The target is a DUF982 domain-containing protein from Rhizobiaceae.

Target sequence: MLNPELLWMSPVTVRMKDGAHQVFASVNDALDFLEGDWAIYRGRNYNRAVQTCRRALNRMTPVAIAREAFIDACQDAGMSAVADELQGAKTGAGGQHSLA

Starting minibinder sequence: MSEEEEMRERPKAMAKRRAREYTEAIGDLEEAIEIVRDKVELYKRNIKNAKKEVEEAEKKGDKEEAEFLRSILEALPFLLEFQEEVLKELESQ

Here is the predicted structure of the unmutated complex.
Amino acid sequence: MLNPELLWMSPVTVRMKDGAHQVFASVNDALDFLEGDWAIYRGRNYNRAVQTCRRALNRMTPVAIAREAFIDACQDAGMSAVADELQGAKTGAGGQHSLA
Amino acid sequence: MSEEEEMRERPKAMAKRRAREYTEAIGDLEEAIEIVRDKVELYKRNIKNAKKEVEEAEKKGDKEEAEFLRSILEALPFLLEFQEEVLKELESQ
């Protein structure tokens, strides 16, 4: 079931510890990763990300807040995670380096 | 409004909207400020770590990894600036 309200306007690209990149386009994708294949450090940012994504699924929190919480959890765990919050705003998106 | 003006004003409008979203989602202005302050510090730490990772990739001769990490390092200051603007908006309330 695809719900446009659960999609992020700009996907999040995460560089995994093995060097692979994975793209997350929704709260559902992020929560699946957090609750499924997340086998690394779980700190305060991880817990906040899980709770925030769950709240966003229930429409209690904007998806943008969940997206930022997910990015925080990834960064805190040592995975580079970027999302283009300013897509097209400063330099016309900056092309290849749009890590948002 | 020109396209260039709209593109310049969009980040400020986004920061104001994001600040409202944090205040509403958290329900406590001081807690929202604390969360975004911690986020700003996380971005600063990530920039320092990315610089080290670029140096390490270059020393290993891993050009693909170094190029990817440089693209991350190039974007992070803009994301940090955005979060700092969100924090400024929250603190002005």

Every structure and every change in binding described here is a computed prediction, and none is a measurement.

## Variant 1: Y43W and L73I

Do the binder edits Y43W and L73I compromise recognition of the target?

No, predicted recognition is about the same. In binder helix 2, Y43 only grazes target I71 and Q75, whereas tryptophan rests against I71 and hydrogen-bonds to target D72. Position 73, in helix 3, makes no lasting target contact with either side chain. The closer fit at 43 brings no evident net gain, so the starting design remains the current lead.

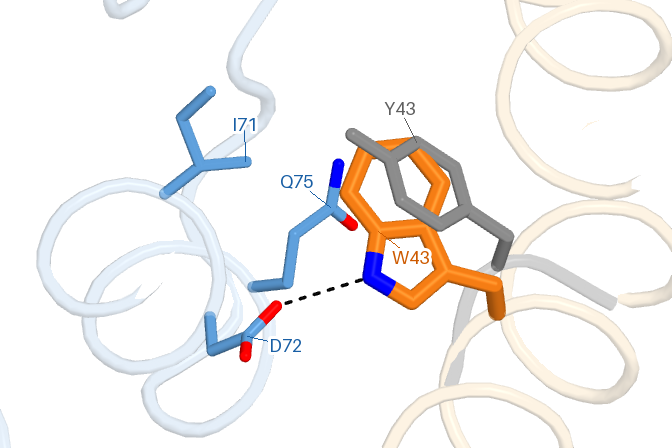
Y43W near target I71, D72 and Q75, with the old side chain in gray, the new one in orange and target residues in blue. Dashes in these pictures mark polar contacts in a single prediction; the discussion ignores those that don't recur across predictions.

## Variant 2: L79I

Does L79I hurt or help binding to the target?

It hurts predicted binding. L79, in binder helix 3, lies against target V82, A83 and E85, and with isoleucine there the binder cannot be placed reliably. The two side chains are equal in size, but isoleucine branches nearer the backbone, which may suit this helix and this surface less well.

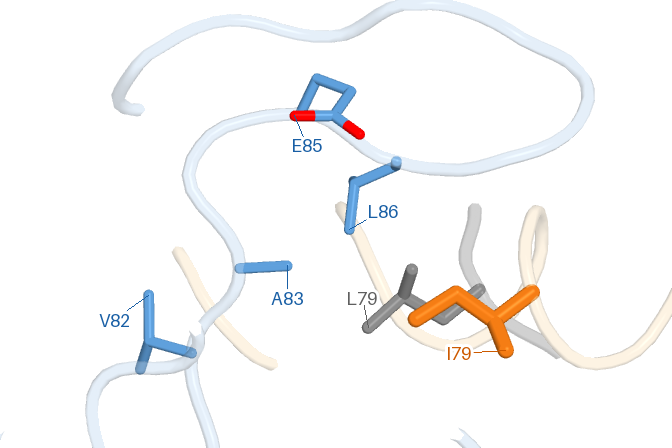
L79I beside target V82, A83, E85 and L86.

## Variant 3: M14Y and L69Q

If M14Y and L69Q were adopted, would they be worth keeping for binding?

No, modelled binding declines sharply. M14 in binder helix 1 sits against target E85 and L86, while L69 in helix 3 leans on target R15. The variant has no dependable pose. A rigid ring may fit poorly where flexible methionine lies, or glutamine may give up useful nonpolar contact, but the effects cannot be separated.

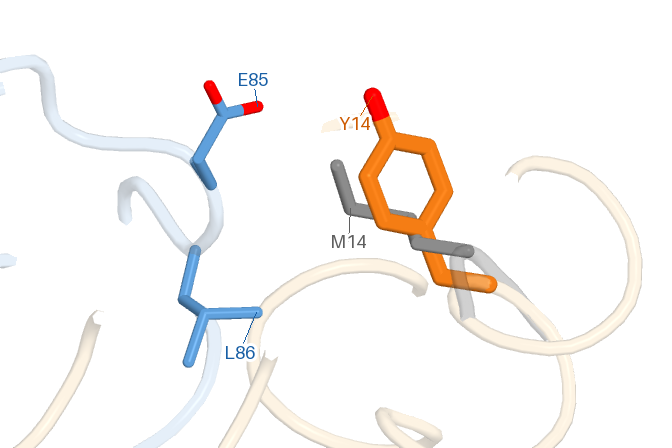
M14Y with target E85 and L86, the variant overlaid on the earlier design's pose.

## Variant 4: Y43Q and E65W

Do Y43Q and E65W compromise recognition of the target?

Yes, predicted recognition is severely compromised. Binder E65, in helix 3, forms a salt bridge with target R15 that tryptophan cannot make. Y43Q also removes a ring that lightly touches target I71 and Q75. Losing the charge pair is a plausible cause, though the edits come together and the new contacts are uncertain.

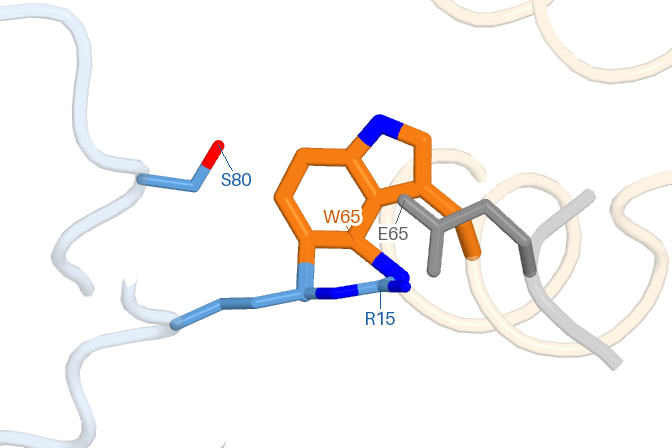
E65W near target R15 and S80.

## Variant 5: P11I

Would you say P11I hurts or helps binding?

It helps, according to the prediction. Both proline and isoleucine at this helix 1 position rest on target L86. Elsewhere, binder R45 gains hydrogen bonds to the backbone of target Q75 and D76. Proline lacks the amide hydrogen that a regular helix uses, so isoleucine may steady helix 1 while preserving the nonpolar contact. P11I is carried forward in the current lead.

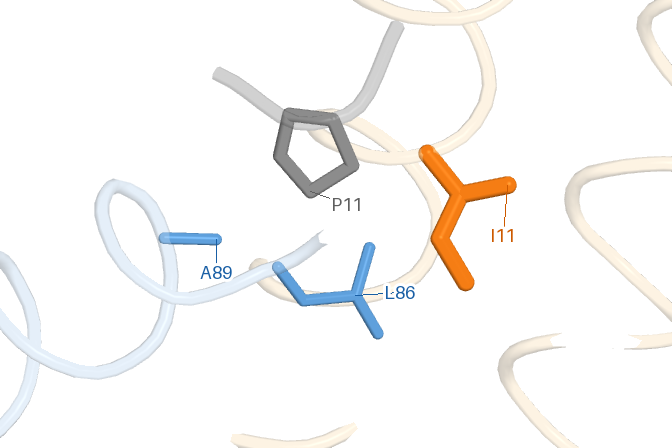
P11I beside target L86 and A89.

## Variant 6: R18H and F78W

Would R18H and F78W be worth keeping for binding purposes?

No, computed binding falls steeply. R18, in binder helix 1, lies along target E68 and forms a salt bridge with it, while F78 in helix 3 just brushes target L86. No trustworthy pose emerges for the variant. Histidine is shorter than arginine and mostly uncharged, so it probably cannot sustain the bridge, although the larger ring at 78 may contribute too.

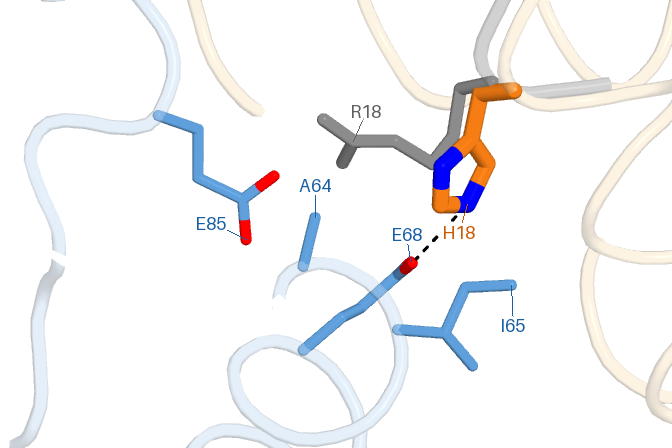
R18H with target A64, I65, E68 and E85.

## Variant 7: R18I and Q83Y

Do R18I and Q83Y compromise recognition of the target?

Yes, recognition is predicted to suffer greatly. Both edits alter partners of target E68: binder R18 supplies a salt bridge, and Q83 in helix 3 a hydrogen bond. The variant's placement is unresolved. Isoleucine offers no charge and tyrosine is much bulkier than glutamine, so the pair likely disrupts the polar network around that glutamate.

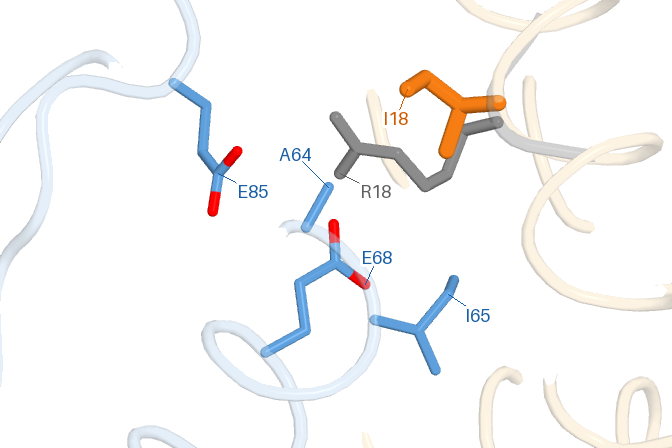
R18I with target A64, I65, E68 and E85, the variant superimposed on the earlier design's pose.

## Variant 8: R10S and M14Y

Do R10S and M14Y hurt or help binding?

They hurt modelled binding badly. In helix 1 of the current lead, R10 skims target A89 and M14 skims target L86. These light contacts do not explain so large a loss, and the variant yields no reliable structure to inspect. M14Y also appears in variant 3, which casts suspicion on tyrosine here, but it is not tested alone in either.

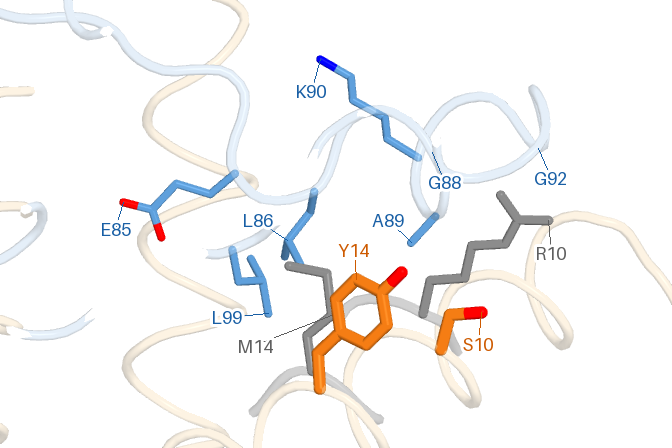
M14Y and R10S near target residues including E85, L86, A89 and K90.

## Variant 9: A50M and F68E

If A50M and F68E were adopted, would they be worth keeping?

Yes, predicted binding improves with them. Binder F68, in helix 3, lies against target T13, R15 and H21. Its glutamate replacement stays against H21 and hydrogen-bonds to it. In helix 2, A50 has no stable target contact, while methionine just reaches target S80. Binder L42 also gains contact with target Q75, and binder R45 loses the backbone hydrogen bonds gained in variant 5.

An acidic side chain plausibly suits a patch bearing histidine and arginine, but neither edit can claim the gain alone. Both enter the current lead, so each chain now has its own E68.

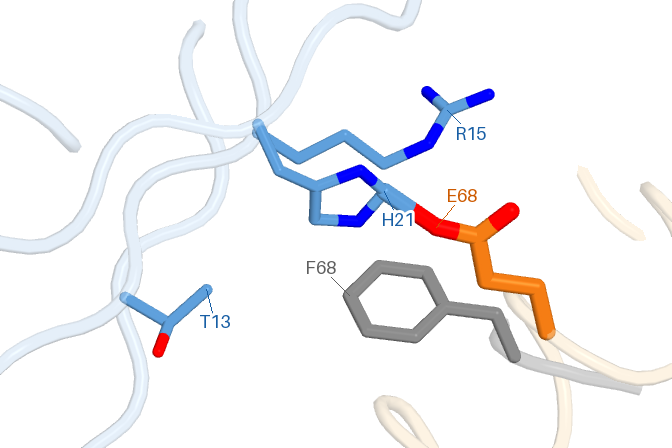
F68E beside target T13, R15 and H21.

## Variant 10: R10M and I35A

Do R10M and I35A compromise recognition of the target?

Yes, computed recognition is far poorer. Binder position 10 contacts target A89 as either arginine or methionine. In helix 2, I35 sits against target R48, which alanine scarcely reaches. Binder Y22 also loses its packing against target E68, while binder D38 gains a salt bridge with target R48. The lost packing may outweigh the new bridge, though removing the charge at position 10 could also matter.

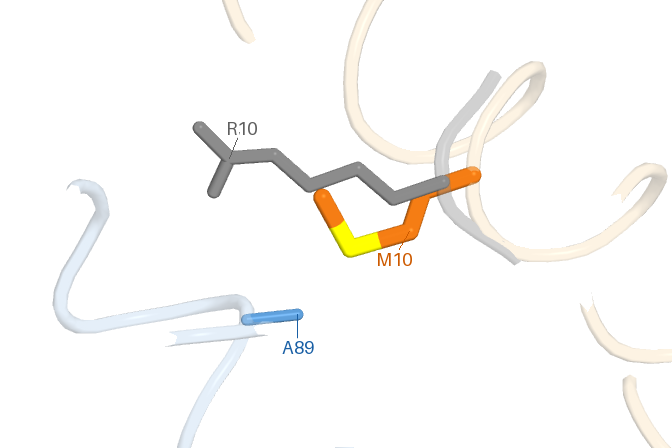
R10M next to target A89.

## Variant 11: K39L

Can you say whether K39L hurts or helps binding?

It hurts, and the predicted loss is large. K39, in binder helix 2, lies against target E68 and D72 and forms salt bridges with both. With leucine, the binder finds no convincing pose. This single edit shows that the lysine matters, most likely because its long, positively charged side chain complements these acidic residues.

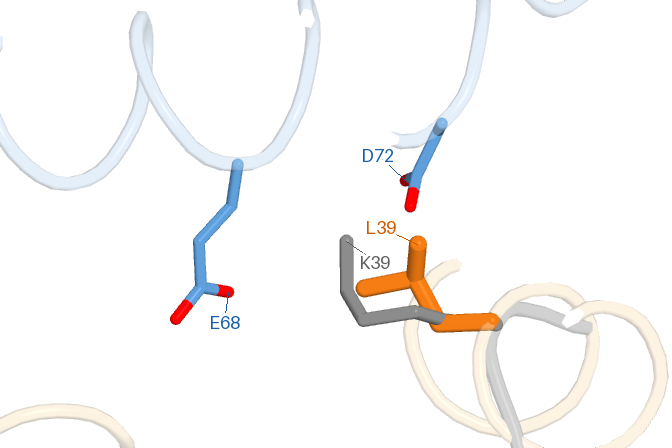
K39L with target E68 and D72, the variant overlaid on the earlier design's pose.

## Variant 12: K39Y and M50Y

Would K39Y and M50Y be worth keeping for binding?

No, binding is expected to decline steeply. Tyrosine cannot reproduce the salt bridges from binder K39 to target E68 and D72, and M50Y replaces a side chain that only grazes target S80. The new contacts cannot be assigned with confidence. The result fits variant 11 in suggesting a need for positive charge at 39, with the share due to M50Y unknown.

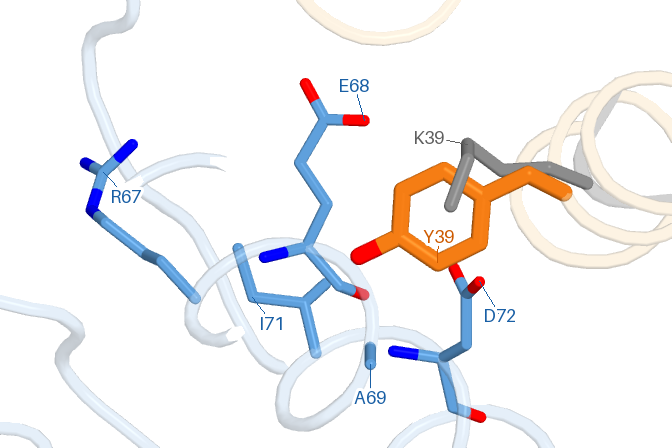
K39Y with target R67, E68, A69, I71 and D72, the variant superimposed on the earlier design's pose.

## Variant 13: Y22E and A75K

Do Y22E and A75K compromise recognition of the target?

Yes, modelled recognition is heavily compromised. Y22, in binder helix 1, rests on target I65 and E68 and hydrogen-bonds to the latter. A75, in helix 3, lightly touches target V82. The variant has no well-defined placement. Glutamate at 22 would remove the ring and bring negative charge near target E68, while lysine at 75 might crowd a nonpolar spot, so either could be responsible.

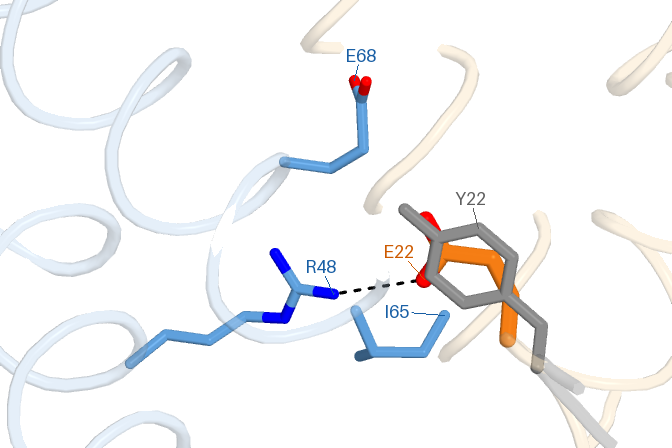
Y22E near target R48, I65 and E68.

## Variant 14: A25W

Does A25W hurt or help binding?

It hurts predicted binding greatly. A25, toward the end of binder helix 1, makes only glancing contact with target R55, T61, P62 and I65. Tryptophan presses against T61, P62 and I65 and hydrogen-bonds to T61. However, packing is lost elsewhere: binder E21 with target P62, binder Y22 with target E68, and binder F78 with target L86. The big ring seems to gain its local contacts at the expense of the wider fit.

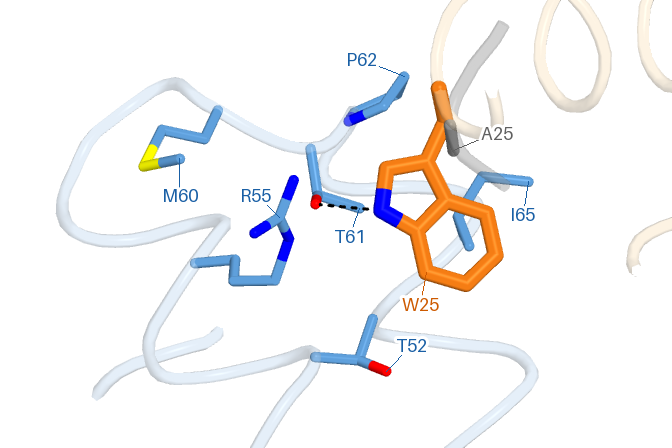
A25W among target T52, R55, M60, T61, P62 and I65.

## Variant 15: E53Q and Q83R

If E53Q and Q83R were adopted, would they be worth keeping?

No, computed binding drops sharply. Binder E53, in helix 2, has no persistent target contact, whereas Q83 hydrogen-bonds to target E68. Arginine might seem a natural partner for that glutamate, yet the variant gives no dependable pose. It may be too long, or add excess charge where binder R18 and K39 already converge. An effect of E53Q cannot be excluded.

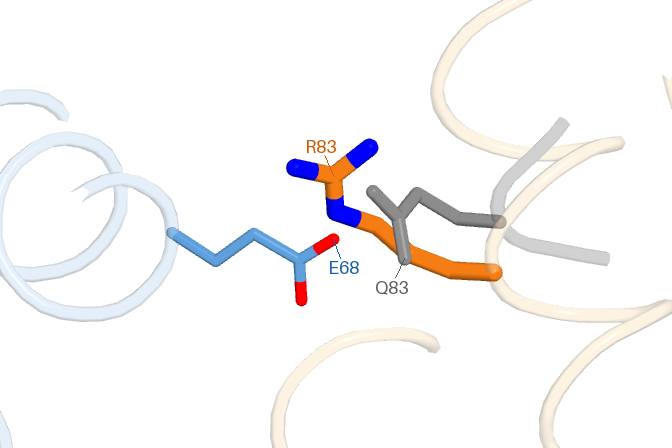
Q83R next to target E68.

## Variant 16: R18I and F78R

Do R18I and F78R compromise recognition of the target?

Yes, predicted recognition is much worse. In the current lead, R18 forms salt bridges with target E68 and E85, and F78 lies against target L86 and K90. The variant adopts a different pose, in which I18 meets target M9 and R78 has no lasting partner. Removing charge pairing and aromatic packing together probably undermines the original arrangement. Variants 6 and 7 also fare poorly without R18, each likewise with a second edit.

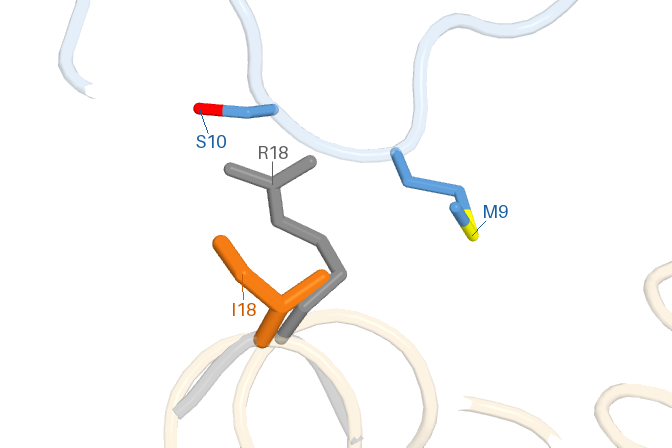
R18I with target M9 and S10, the earlier binder overlaid on the variant's pose.

## Variant 17: L42F

Would you say L42F hurts or helps binding?

It hurts modelled binding severely. L42, in binder helix 2, nestles against target D72, Q75 and D76, and with phenylalanine the binder cannot be positioned reliably. Both side chains are nonpolar, so the likely difficulty is fitting a larger, rigid ring against the target helix.

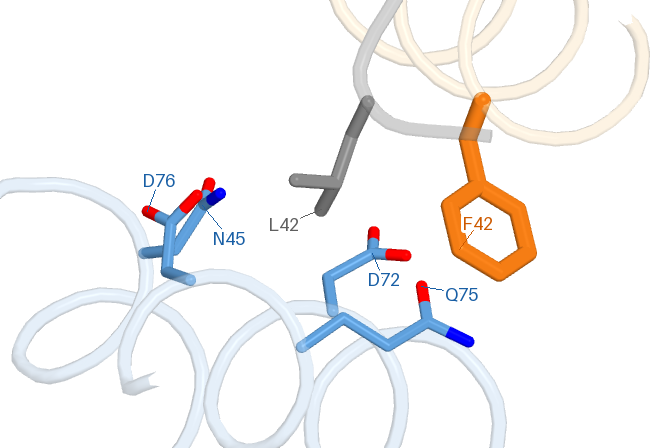
L42F beside target N45, D72, Q75 and D76.

## Variant 18: M7R and A25G

Would M7R and A25G be worth keeping for binding purposes?

Yes, binding is predicted to improve. In binder helix 1, M7 rests on target K90, while arginine there makes no stable target contact. At 25, the glancing contacts of alanine give way to hydrogen bonds from the glycine backbone to target R55 and T61. Binder D38 gains a salt bridge with target R48, and binder L79 gains contact with target L86, although binder Y22 loses its packing against target E68.

Glycine may let the backbone approach more closely, which fits the poor result with tryptophan, but its effect is not isolated from M7R. Both edits join the current lead.

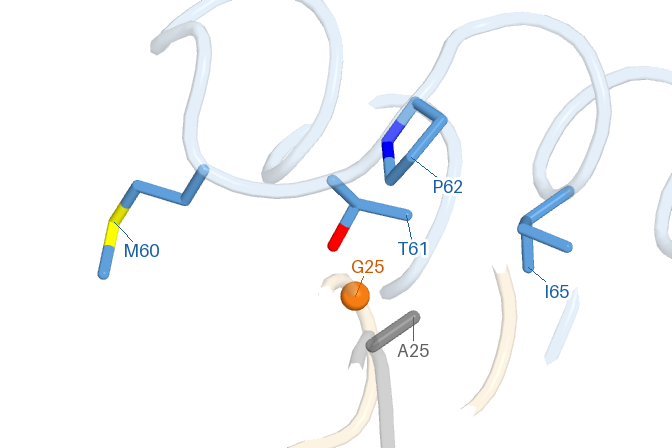
A25G near target M60, T61, P62 and I65.

## Variant 19: E21N and E24D

Do E21N and E24D compromise recognition of the target?

Yes, computed recognition is greatly weakened. In binder helix 1, E21 lies against target P62 and I65, while E24 has no regular target partner. The variant's pose is uncertain. Asparagine may be too short to preserve the packing, and both new residues favor helices less than glutamate does, so local structure may suffer too.

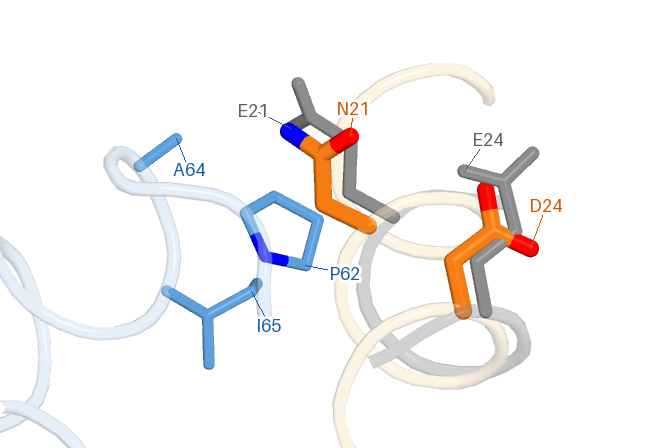
E21N and E24D with target P62, A64 and I65, the variant overlaid on the earlier design's pose.

## The final design

The best design overall is variant 18, which carries M7R, P11I, A25G, A50M and F68E. Its predicted binding is far better than that of the starting design, and its interface is modelled with confidence.

Final sequence: MSEEEERRERIKAMAKRRAREYTEGIGDLEEAIEIVRDKVELYKRNIKNMKKEVEEAEKKGDKEEAEELRSILEALPFLLEFQEEVLKELESQ

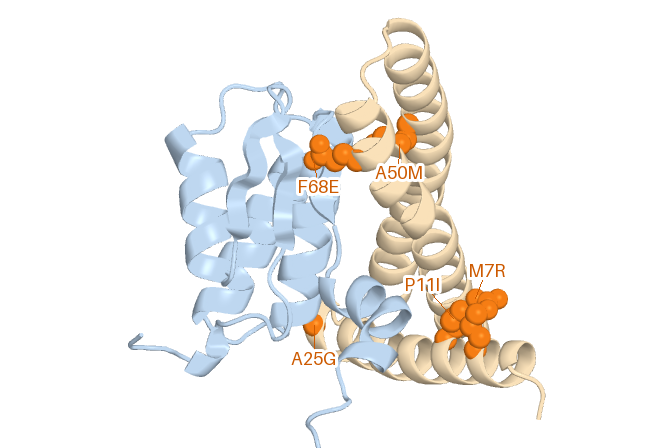
The whole final complex, with the target in pale blue, the binder in pale orange and side chains that differ from the start as orange spheres.

## What this target wants from a binder

The predictions favor positive charges and hydrogen-bond donors around the target's acidic E68, D72 and E85. Binder K39 bridges to target E68 and D72, binder R18 bridges to target E68 and E85, and binder Y22 and Q83 hydrogen-bond to target E68. The evidence is most direct for K39, since the others change only in paired edits.

Opposite the target's basic patches, the favored side chains are acidic. Binder E34 pairs with target R44, and binder D38 with target R44 and R48. Binder E65 and E68 pair with target R15, and binder E68 also hydrogen-bonds to target H21.

For packing, the predictions favor leucine at binder 42, against target D72, Q75 and D76, and at 79, which joins binder M14 and F78 around target L86. They also support retaining binder I35 against target R48 and binder E21 against target P62 and I65. Isoleucine is preferred to proline at binder 11, and position 25 appears best kept very small, so that its backbone can reach target R55 and T61.

The changes to avoid, by these predictions, are removing the charged partners, placing bulky rings at binder 25 or 42 and possibly 14, and changing leucine to isoleucine at 79. New contacts at one position are of little use if the rest of the interface loses its fit.